# A nanobody against the helical face of an LprI family protein

An exposed phenylalanine marks one edge of the site on this target, a lysozyme inhibitor LprI family protein from Xanthomonadales. Beside it, the helices present a methionine-bearing nonpolar patch, bordered by serines and charged side chains.

Target sequence: MDTAIGDTEIEECASQDLSRADSALDLTYKATLATLDKMTSDGDKGAAEAKEQLIAAQRKWDDFRKSDCDVVFYLNVEGSIRIPETMKCMANHADHRRQQLQHLFD

Starting nanobody: QVQLVESGGGLVQAGGSLRLSCAASESILLFYSVGWFRQAPGPEREFVATIRGIIGETYYRNSVKGRFTISRDNAKNTVYLQMNNMKPEDTAVYYCAARTGSPSDDPEDYRYWGQGTQVTVSS

Predicted structure:
């Protein structure tokens, strides 16, 4: 009994990993915005502008991630791995962005 | 960049059906998750359903499971919301929204929004 389960399982794992990475980034991003709001209310003179720049940066990051992972998708057009590799690309970007934001106040 | 246009809203009697469409100006089906949100009178947009563009995985608000179905047509670059067995509490403005990557039930996670289409369910 031979089944072609490998591609489906790989896509499901990649989908789950991307969802975890995106959710963790979404949470960290919102927490970072909340920290900047508290710094503003505590009298920090630059935090409000830092917040506006973070919002703008996150939008640009999102557009960059999509375009960057388009490269991965088109490099794999013949293979069964194009969807999992694209999702892995997107998840790696989200993990790196989360780490950047987690260390923003170090 | 991505423009979303909803259509298919209108008046329907309780127990009836409507199909909403969300047409995109560019391909949204590979890297975007598309969601339907609704707003009754009040300030908050409520999650209804989402579909992950890459693999077609779907998620629903509990109160619409079994009555509503989200689907996509890749050739038409369109996402649909089939609403069956409609109830007066489904009355709202329905919005289509898109984000890159993973689906979310939080409207703040979505970057692109349509203008909305009114759905009214009479008793």
């Amino acid at each position: 009994m031979d089944t072609a389960i490998g591609d489906t399982e790989i896509e499901e794992c990649a989908s789950q990993d991307l969802s975890r990475a995106d959710s963790a980034l979404d949470l960290t991003y919102k927490a970072t915005l909340a920290t900047l709001d508290k710094m503003t209310s505590d009298g920090d003179k630059g935090a409000a502008e830092a917040k506006e720049q973070l919002i703008a940066a996150q939008r640009k990051w999102d557009d960059f991630r999509k375009s960057d992972c388009d490269v991965v998708f088109y490099l794999n057009v013949e293979g069964s791995i194009r969807i999992p590799e694209t999702m892995k690309c997107m998840a790696n970007h989200a993990d790196h962005r989360r780490q950047q934001l987690q260390h923003l106040f170090d | 960049q991505v423009q979303l246009v909803e259509s298919g809203g209108g008046l329907v009697q309780a127990g009836g059906s409507l199909r909403l469409s969300c047409a995109a100006s560019e391909s949204i089906l590979l890297f975007y998750s598309v969601g339907w949100f609704r707003q009754a009178p009040g300030p908050e947009r409520e999650f209804v359903a989402t579909i992950r563009g890459i693999i077609g995985e779907t998620y629903y608000r509990n109160s619409v499971k079994g009555r509503f179905t989200i689907s996509r047509d890749n050739a038409k670059n369109t996402v649909y919301l089939q609403m069956n067995n409609m109830k007066p509490e489904d009355t709202a403005v329905y919005y289509c929204a898109a984000r890159t990557g993973s689906p979310s039930d939080d409207p703040e996670d979505y970057r692109y929004w349509g203008q909305g289409t009114q759905v009214t369910v009479s008793s």

Residues are numbered sequentially along each chain, not by an antibody scheme. All structures and binding outcomes here were computed, and none was measured.

In the starting model, the binder's CDR1 laid Leu30 and Phe31 against target Phe73, while Ile54 and Ile55 of CDR2 met target Met87. CDR3 made mostly polar contacts, including salt bridges to target Asp26 and Lys30. Each candidate was built from the running best, initially this design, and compared with it.

## CDR2 and CDR3 around target Met87

Candidate 1, I54L+G101W, was predicted to improve binding. In CDR2, Leu54 lay against target Ile83 and Met87, as the isoleucine had. In CDR3, Gly101 had only grazed target Asp22, Arg65 and Met90, whereas Trp101 rested on target Ser15, Leu18 and Met87 and hydrogen-bonded to Ser19. An indole offers a broad nonpolar face and a donor, which plausibly suited this mixed surface, although the swaps were not separated.

The pose also moved. Binder Phe31 traded target Asp70 for Met87 and Met90, and binder Arg111 reached target Asp63. Binder Arg52 lost its hydrogen bond to target Ser15, and binder Arg99 its salt bridge to target Asp26. Both swaps were carried forward.

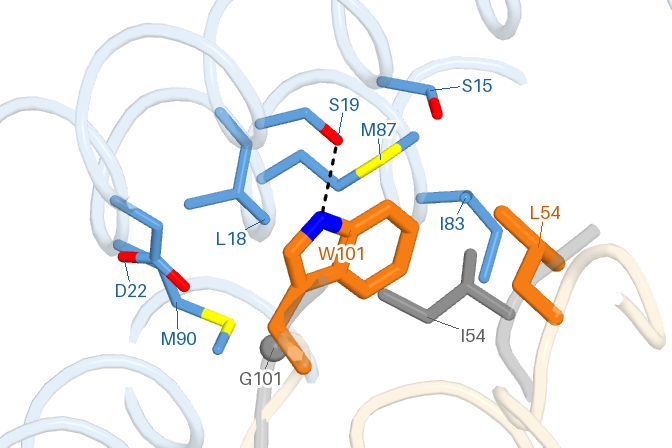
G101W and I54L are shown near target Ser15, Leu18, Ser19, Ile83 and Met87, with old side chains gray, new ones orange and target residues blue. These views use one predicted model apiece and draw its polar contacts as dashes; the text follows the consensus of the predictions, so the two can differ.

## The aromatic pair in CDR1

Candidate 2 combined F31Q+Y32E+S102W and was predicted to impair binding severely. Binder Phe31 had sat among target Lys66, Phe73, Ile83, Thr86, Met87 and Met90, with binder Tyr32 against that same lysine. In CDR3, Ser102 had hydrogen-bonded to target Asp22. The variant could not be placed reliably, so its contacts were unknown. Polar replacements for the rings may have given up nonpolar burial, and tryptophan may have been too bulky for the serine's place. The swaps were discarded.

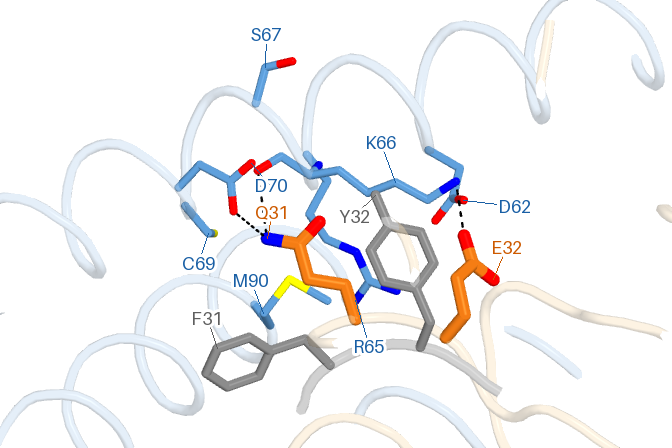
F31Q and Y32E are shown with target Asp62, Arg65, Lys66, Asp70 and Met90.

For candidate 3, F31L+Y112N, predicted binding was also greatly impaired, and the running best stood. No dependable pose emerged. Leucine kept binder position 31 nonpolar but offered less surface to the patch around target Phe73. At the end of CDR3, asparagine may have been too short to keep the hydrogen bond from Tyr112 to target Asp63. Either loss could have been responsible.

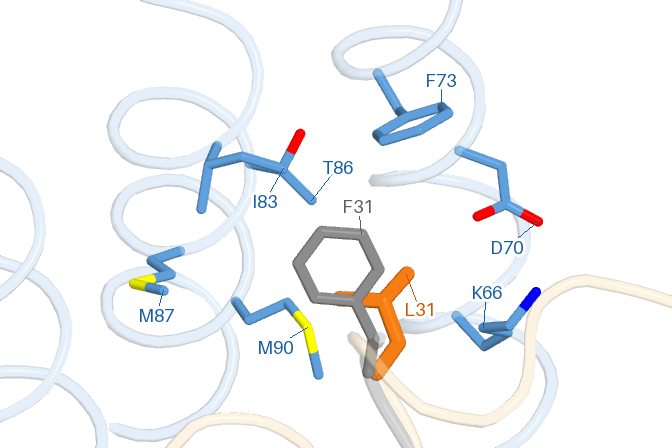
F31L is shown among target Phe73, Ile83, Thr86, Met87 and Met90.

F31Y+Y32F+E108D, candidate 4, was predicted to impair binding heavily and was dropped. The swaps were conservative, yet they left the binder's placement uncertain. Binder Glu108 in CDR3 had bonded to target Arg59 through its backbone, which aspartate could in principle also do. Binder Tyr32, beside target Lys66, lost a hydroxyl, and Phe31 gained one. Burying that new hydroxyl near the target methionines was a plausible cost, but it was not tested separately.

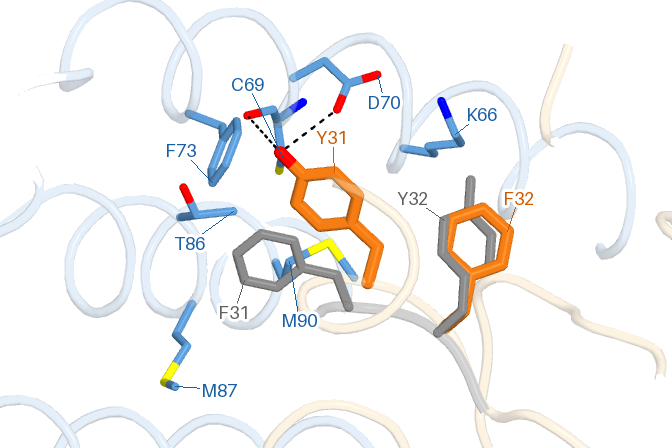
F31Y and Y32F appear beside target Lys66, Asp70, Phe73, Met87 and Met90.

## CDR3 across the polar helices

Candidate 5, the single swap R111K, was predicted to impair binding. Binder Arg111 had lain against target Arg59 and Asp63. Lysine formed a salt bridge with Asp63 but no longer touched Arg59. The flat guanidinium's wider contact may have been worth more than an exposed charge pair, and arginine stayed.

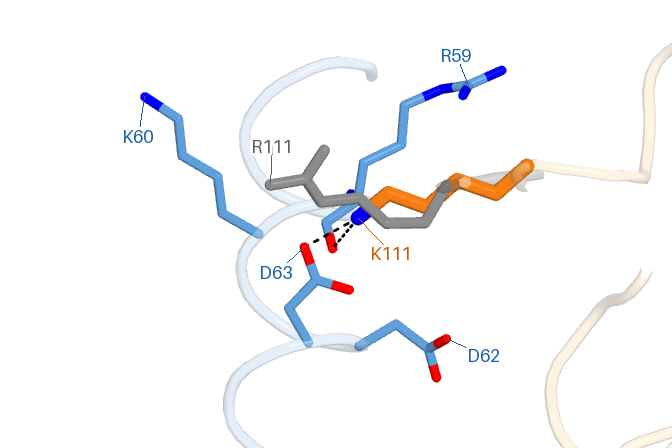
R111K is shown with target Arg59, Lys60, Asp62 and Asp63.

With R99N+S102A+R111K, candidate 6 was predicted to impair binding sharply. Binder Arg99 had only brushed target Asp62, but replacing it removed a positive charge near an acidic surface. Alanine removed the hydroxyl of binder Ser102, next to target Asp22. These changes probably added to the cost of R111K, though there was no trustworthy pose to show how. None was kept.

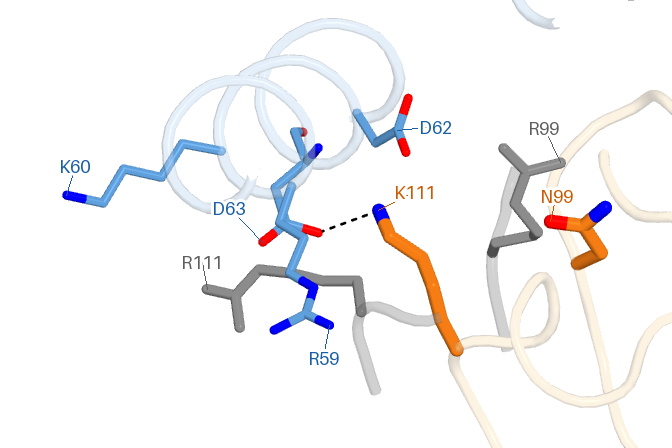
R111K and R99N are drawn near target Arg59, Asp62 and Asp63.

Candidate 7 made only W101Q, and predicted binding was strongly impaired. Binder Trp101 had covered target Ser15, Leu18 and Met87 while bonding to Ser19, and with glutamine the complex found no convincing arrangement. Glutamine can also donate a hydrogen bond, so the result suggested that the ring's size and nonpolar surface mattered. Tryptophan remained.

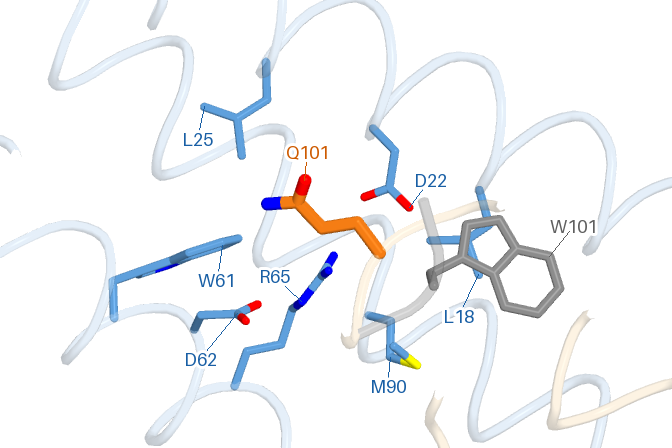
W101Q is shown with target Leu18, Asp22, Trp61, Arg65 and Met90.

## The CDR1 flank and neighbouring loops

Candidate 8, S27L, was predicted to improve binding. Ser27 in CDR1 had made no lasting contact, whereas leucine leaned on target Lys66, probably using the lysine's hydrocarbon stem as a nonpolar surface. Binder Val2, in the framework, and the backbone of binder Glu26 also engaged Lys66, and binder Ile28 reached target Phe73. In exchange, binder Phe31 left Lys66 and binder Thr100 let go of target Asp62. Leu27 joined the running best.

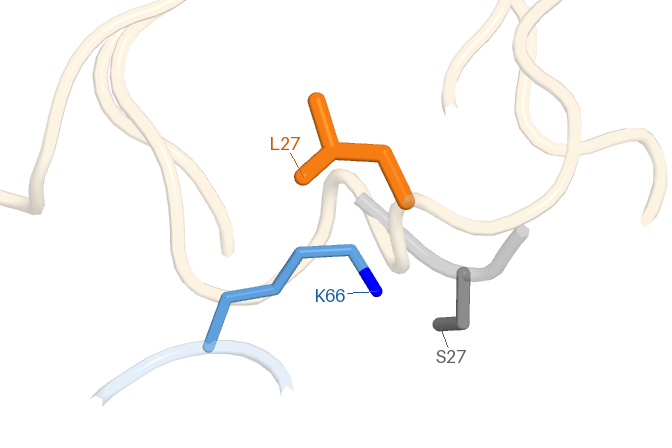
S27L is shown beside target Lys66, with the old binder laid onto the new pose.

In candidate 9, I28Y+I55T was predicted to impair binding substantially, and neither swap was retained. Binder Ile28 had fitted against target Phe73 and Tyr74, while Ile55 in CDR2 had merely skimmed target Ser15. Tyrosine may have crowded the target's rings, but the variant's pose was unresolved and an effect of threonine on CDR2 could not be excluded.

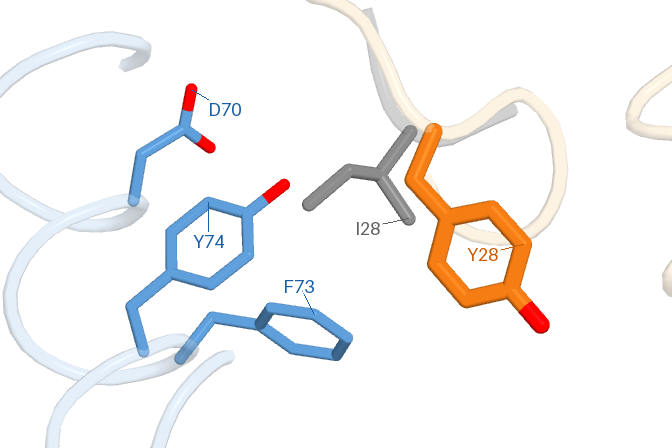
I28Y is shown near target Asp70, Phe73 and Tyr74, with the variant laid onto the earlier design's pose.

Candidate 10 carried L54I+G56D+W101G, with a large predicted impairment of binding. Binder Leu54 had touched target Glu11 and Met87, and Gly56 in CDR2 had no regular partner. Glycine at binder position 101 removed the ring that spanned target Ser15, Leu18, Ser19 and Met87. That loss agreed with candidate 7, although the CDR2 swaps could also have contributed. The variant gave no reliable pose and was set aside.

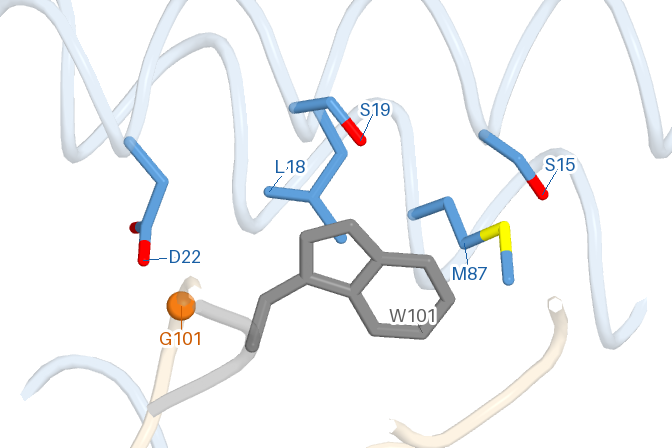
W101G is shown with target Ser15, Leu18, Ser19, Asp22 and Met87, the variant overlaid on the earlier design's pose.

F31Y+Y32R+T100N, candidate 11, was predicted to impair binding severely. It again added a hydroxyl to binder Phe31 in the nonpolar patch, and it put a positive charge where binder Tyr32 had met target Lys66. It also replaced Thr100 of CDR3, by then hydrogen-bonded to target Asp22 and Arg65. Each was a possible liability, and no settled pose distinguished among them. The running best was unchanged.

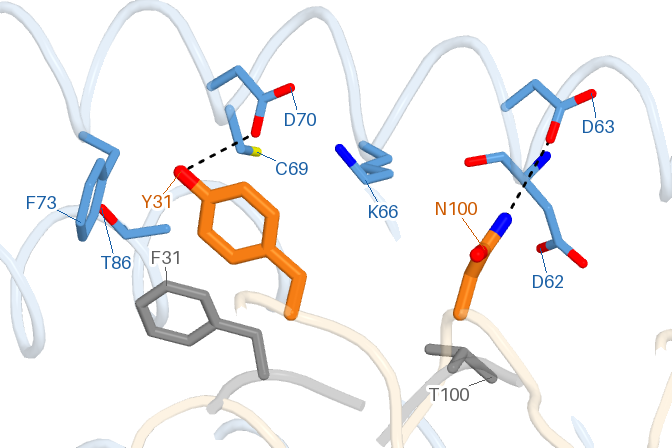
F31Y and T100N appear with target Asp62, Lys66, Asp70, Phe73 and Thr86.

## Beside the target's first helix

Candidate 12, L54I alone, was predicted to impair binding greatly. Binder Leu54 had contacted target Glu11 and Met87, and isoleucine contacted Ile83 and Met87 instead. Elsewhere, binder Leu30 came away from target Ile83, and the backbone of binder Ser102 lost its bond to target Asp22. Branching closer to the backbone may have disturbed the neighbouring loops in this particular design. Leucine was retained.

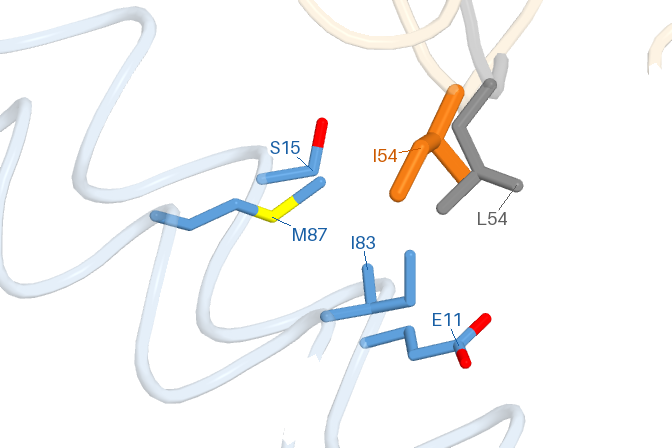
L54I is shown among target Glu11, Ser15, Ile83 and Met87.

The swap in candidate 13, T100G, was predicted to improve binding. Binder Thr100 had hydrogen-bonded to target Asp22 and Arg65, which glycine hardly reached. However, binder Trp101 now lay against Asp22 and bonded to it through its backbone, and binder Ser102 gained a hydrogen bond to target Ser23. A smaller, more flexible residue apparently let its neighbours seat more closely. Gly100 was carried forward.

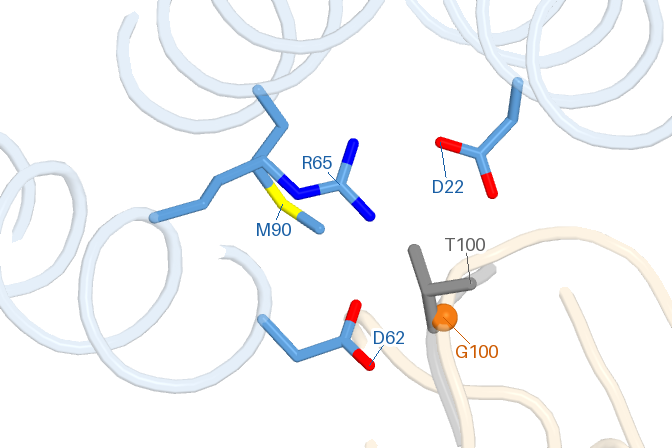
T100G is shown near target Asp22, Asp62, Arg65 and Met90.

## The loops from target Lys66 to Ile83

For candidate 14, E26Y, the prediction was impaired binding. Either residue at this CDR1 position bonded to target Lys66 through its backbone, so the contacts did not explain the difference. Glutamate may have supplied a longer-range attraction to the lysine, and it stayed.

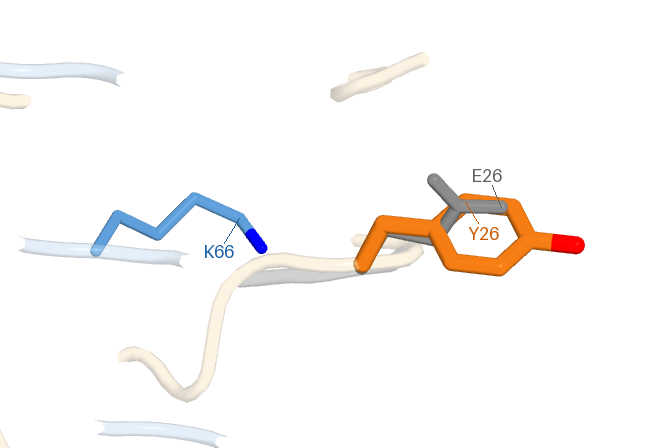
E26Y is drawn beside target Lys66.

Candidate 15, L27S+L54G+S102G, was predicted to impair binding by a wide margin. Binder position 27 lost its hold on target Lys66. Binder Gly54 only skirted target Ser15 and Met87, where leucine had met Glu11, Ile83 and Met87, and binder Gly102 lost the serine's bonds to target Asp22 and Ser23.

As the pose shifted, binder Ile28 left target Phe73 and Tyr74. Binder Glu26 exchanged its backbone bond to Lys66 for a salt bridge, and the backbones of binder Ile55 and Gly100 bonded to target Ser15 and Arg65, respectively. These polar gains seemingly could not repay the losses, and the candidate was dropped.

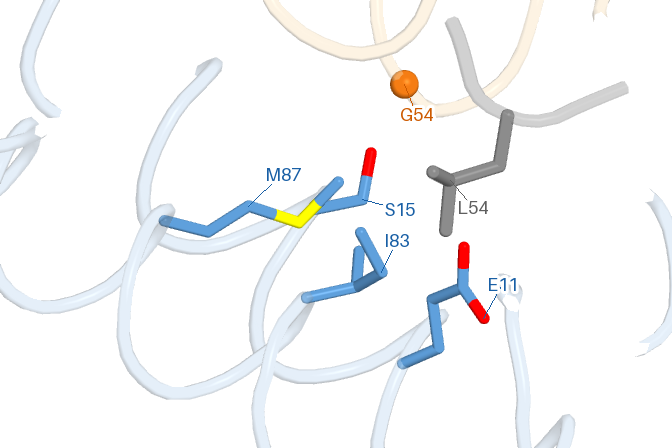
L54G is shown with target Glu11, Ser15, Ile83 and Met87.

Together, L30I+L54I+E57D in candidate 16 were predicted to improve binding, and all were kept. Binder Ile30 touched target Ile83 as leucine had. Binder Ile54 kept target Ile83 but lost Glu11 and Met87, and neither acid at CDR2 position 57 had a steady partner. The contacts did not account for the gain. Since L54I alone had been costly in candidate 12, its effect probably depended on the accompanying swaps or on Gly100, acquired in between.

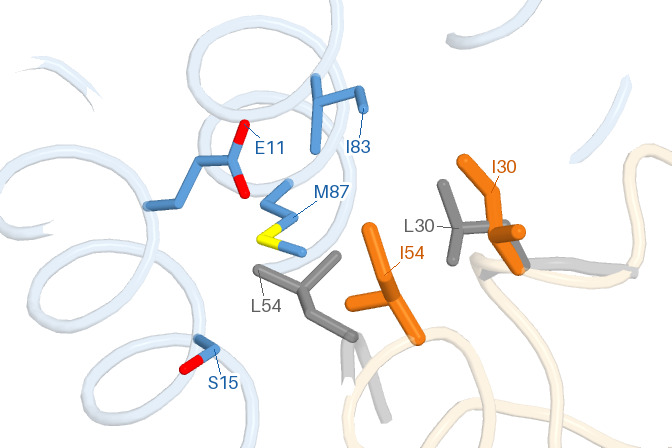
L54I and L30I appear near target Glu11, Ser15, Ile83 and Met87.

Candidate 17, I30L+W101G, was predicted to impair binding sharply and was not kept. Binder Leu30 only grazed target Met87, where isoleucine had rested on Ile83. Binder Gly101 gave up the tryptophan's contacts with target Ser15, Leu18, Ser19, Asp22 and Met87 for a faint touch on Asp62. Binder Ile28, Tyr32 and Ser102 also lost contacts with target Tyr74, Met90 and Asp22, respectively. The missing indole was the likelier cause, given candidate 7, though it was not isolated here.

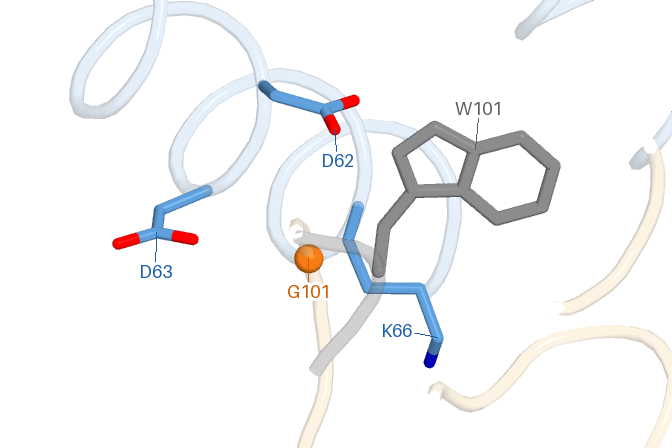
W101G is shown with target Asp62, Asp63 and Lys66, the old binder laid onto the new pose.

## The whole interface

The best design overall was candidate 16, which differed from the start by S27L+L30I+E57D+T100G+G101W. It was predicted to bind far better than the starting nanobody, and its interface was modelled with confidence.

Final nanobody: QVQLVESGGGLVQAGGSLRLSCAASELILIFYSVGWFRQAPGPEREFVATIRGIIGDTYYRNSVKGRFTISRDNAKNTVYLQMNNMKPEDTAVYYCAARGWSPSDDPEDYRYWGQGTQVTVSS

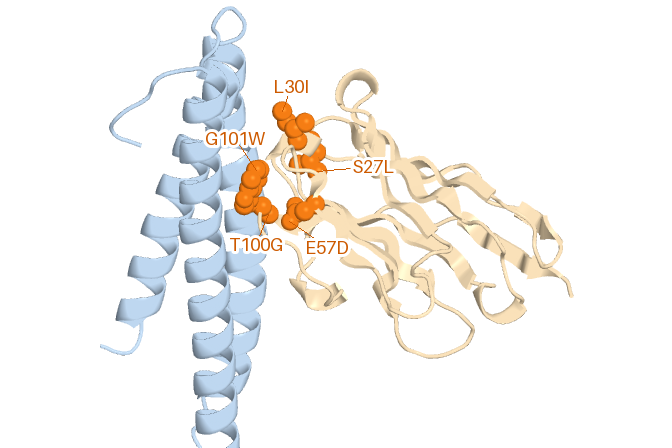
The whole final complex is shown with the target pale blue, the binder pale orange and the side chains that differ from the start as orange spheres.

The predictions favored a binder with aromatic anchors in both CDR1 and CDR3. Trp101 had the most direct support, spanning target Leu18 and Met87 while bonding to Ser19 and Asp22, and it fared better beside glycine than threonine at position 100. Binder Phe31 filled the patch of target Phe73, Ile83, Thr86, Met87 and Met90. Every candidate that replaced it fared far worse, though always with other swaps present.

Around these anchors, the models favored aliphatic binder side chains: Leu27 on target Lys66, Ile28 on target Phe73 and Tyr74, and Ile30 and Ile54 on target Ile83, with the choice of isomer at 54 depending on context. Along the polar rim, the favored design kept a small Ser102 at target Asp22 and Ser23, and Arg111 and Tyr112 at target Asp63. It also paired binder Arg99 with target Asp26 and binder Asp109 with target Lys30.

The predictions argued against shrinking either anchor or making it more polar, stripping side chains from the flanking contacts, and replacing binder Arg111 with lysine or Glu26 with tyrosine. They tended to favor close, broad packing over an added salt bridge that came at its expense.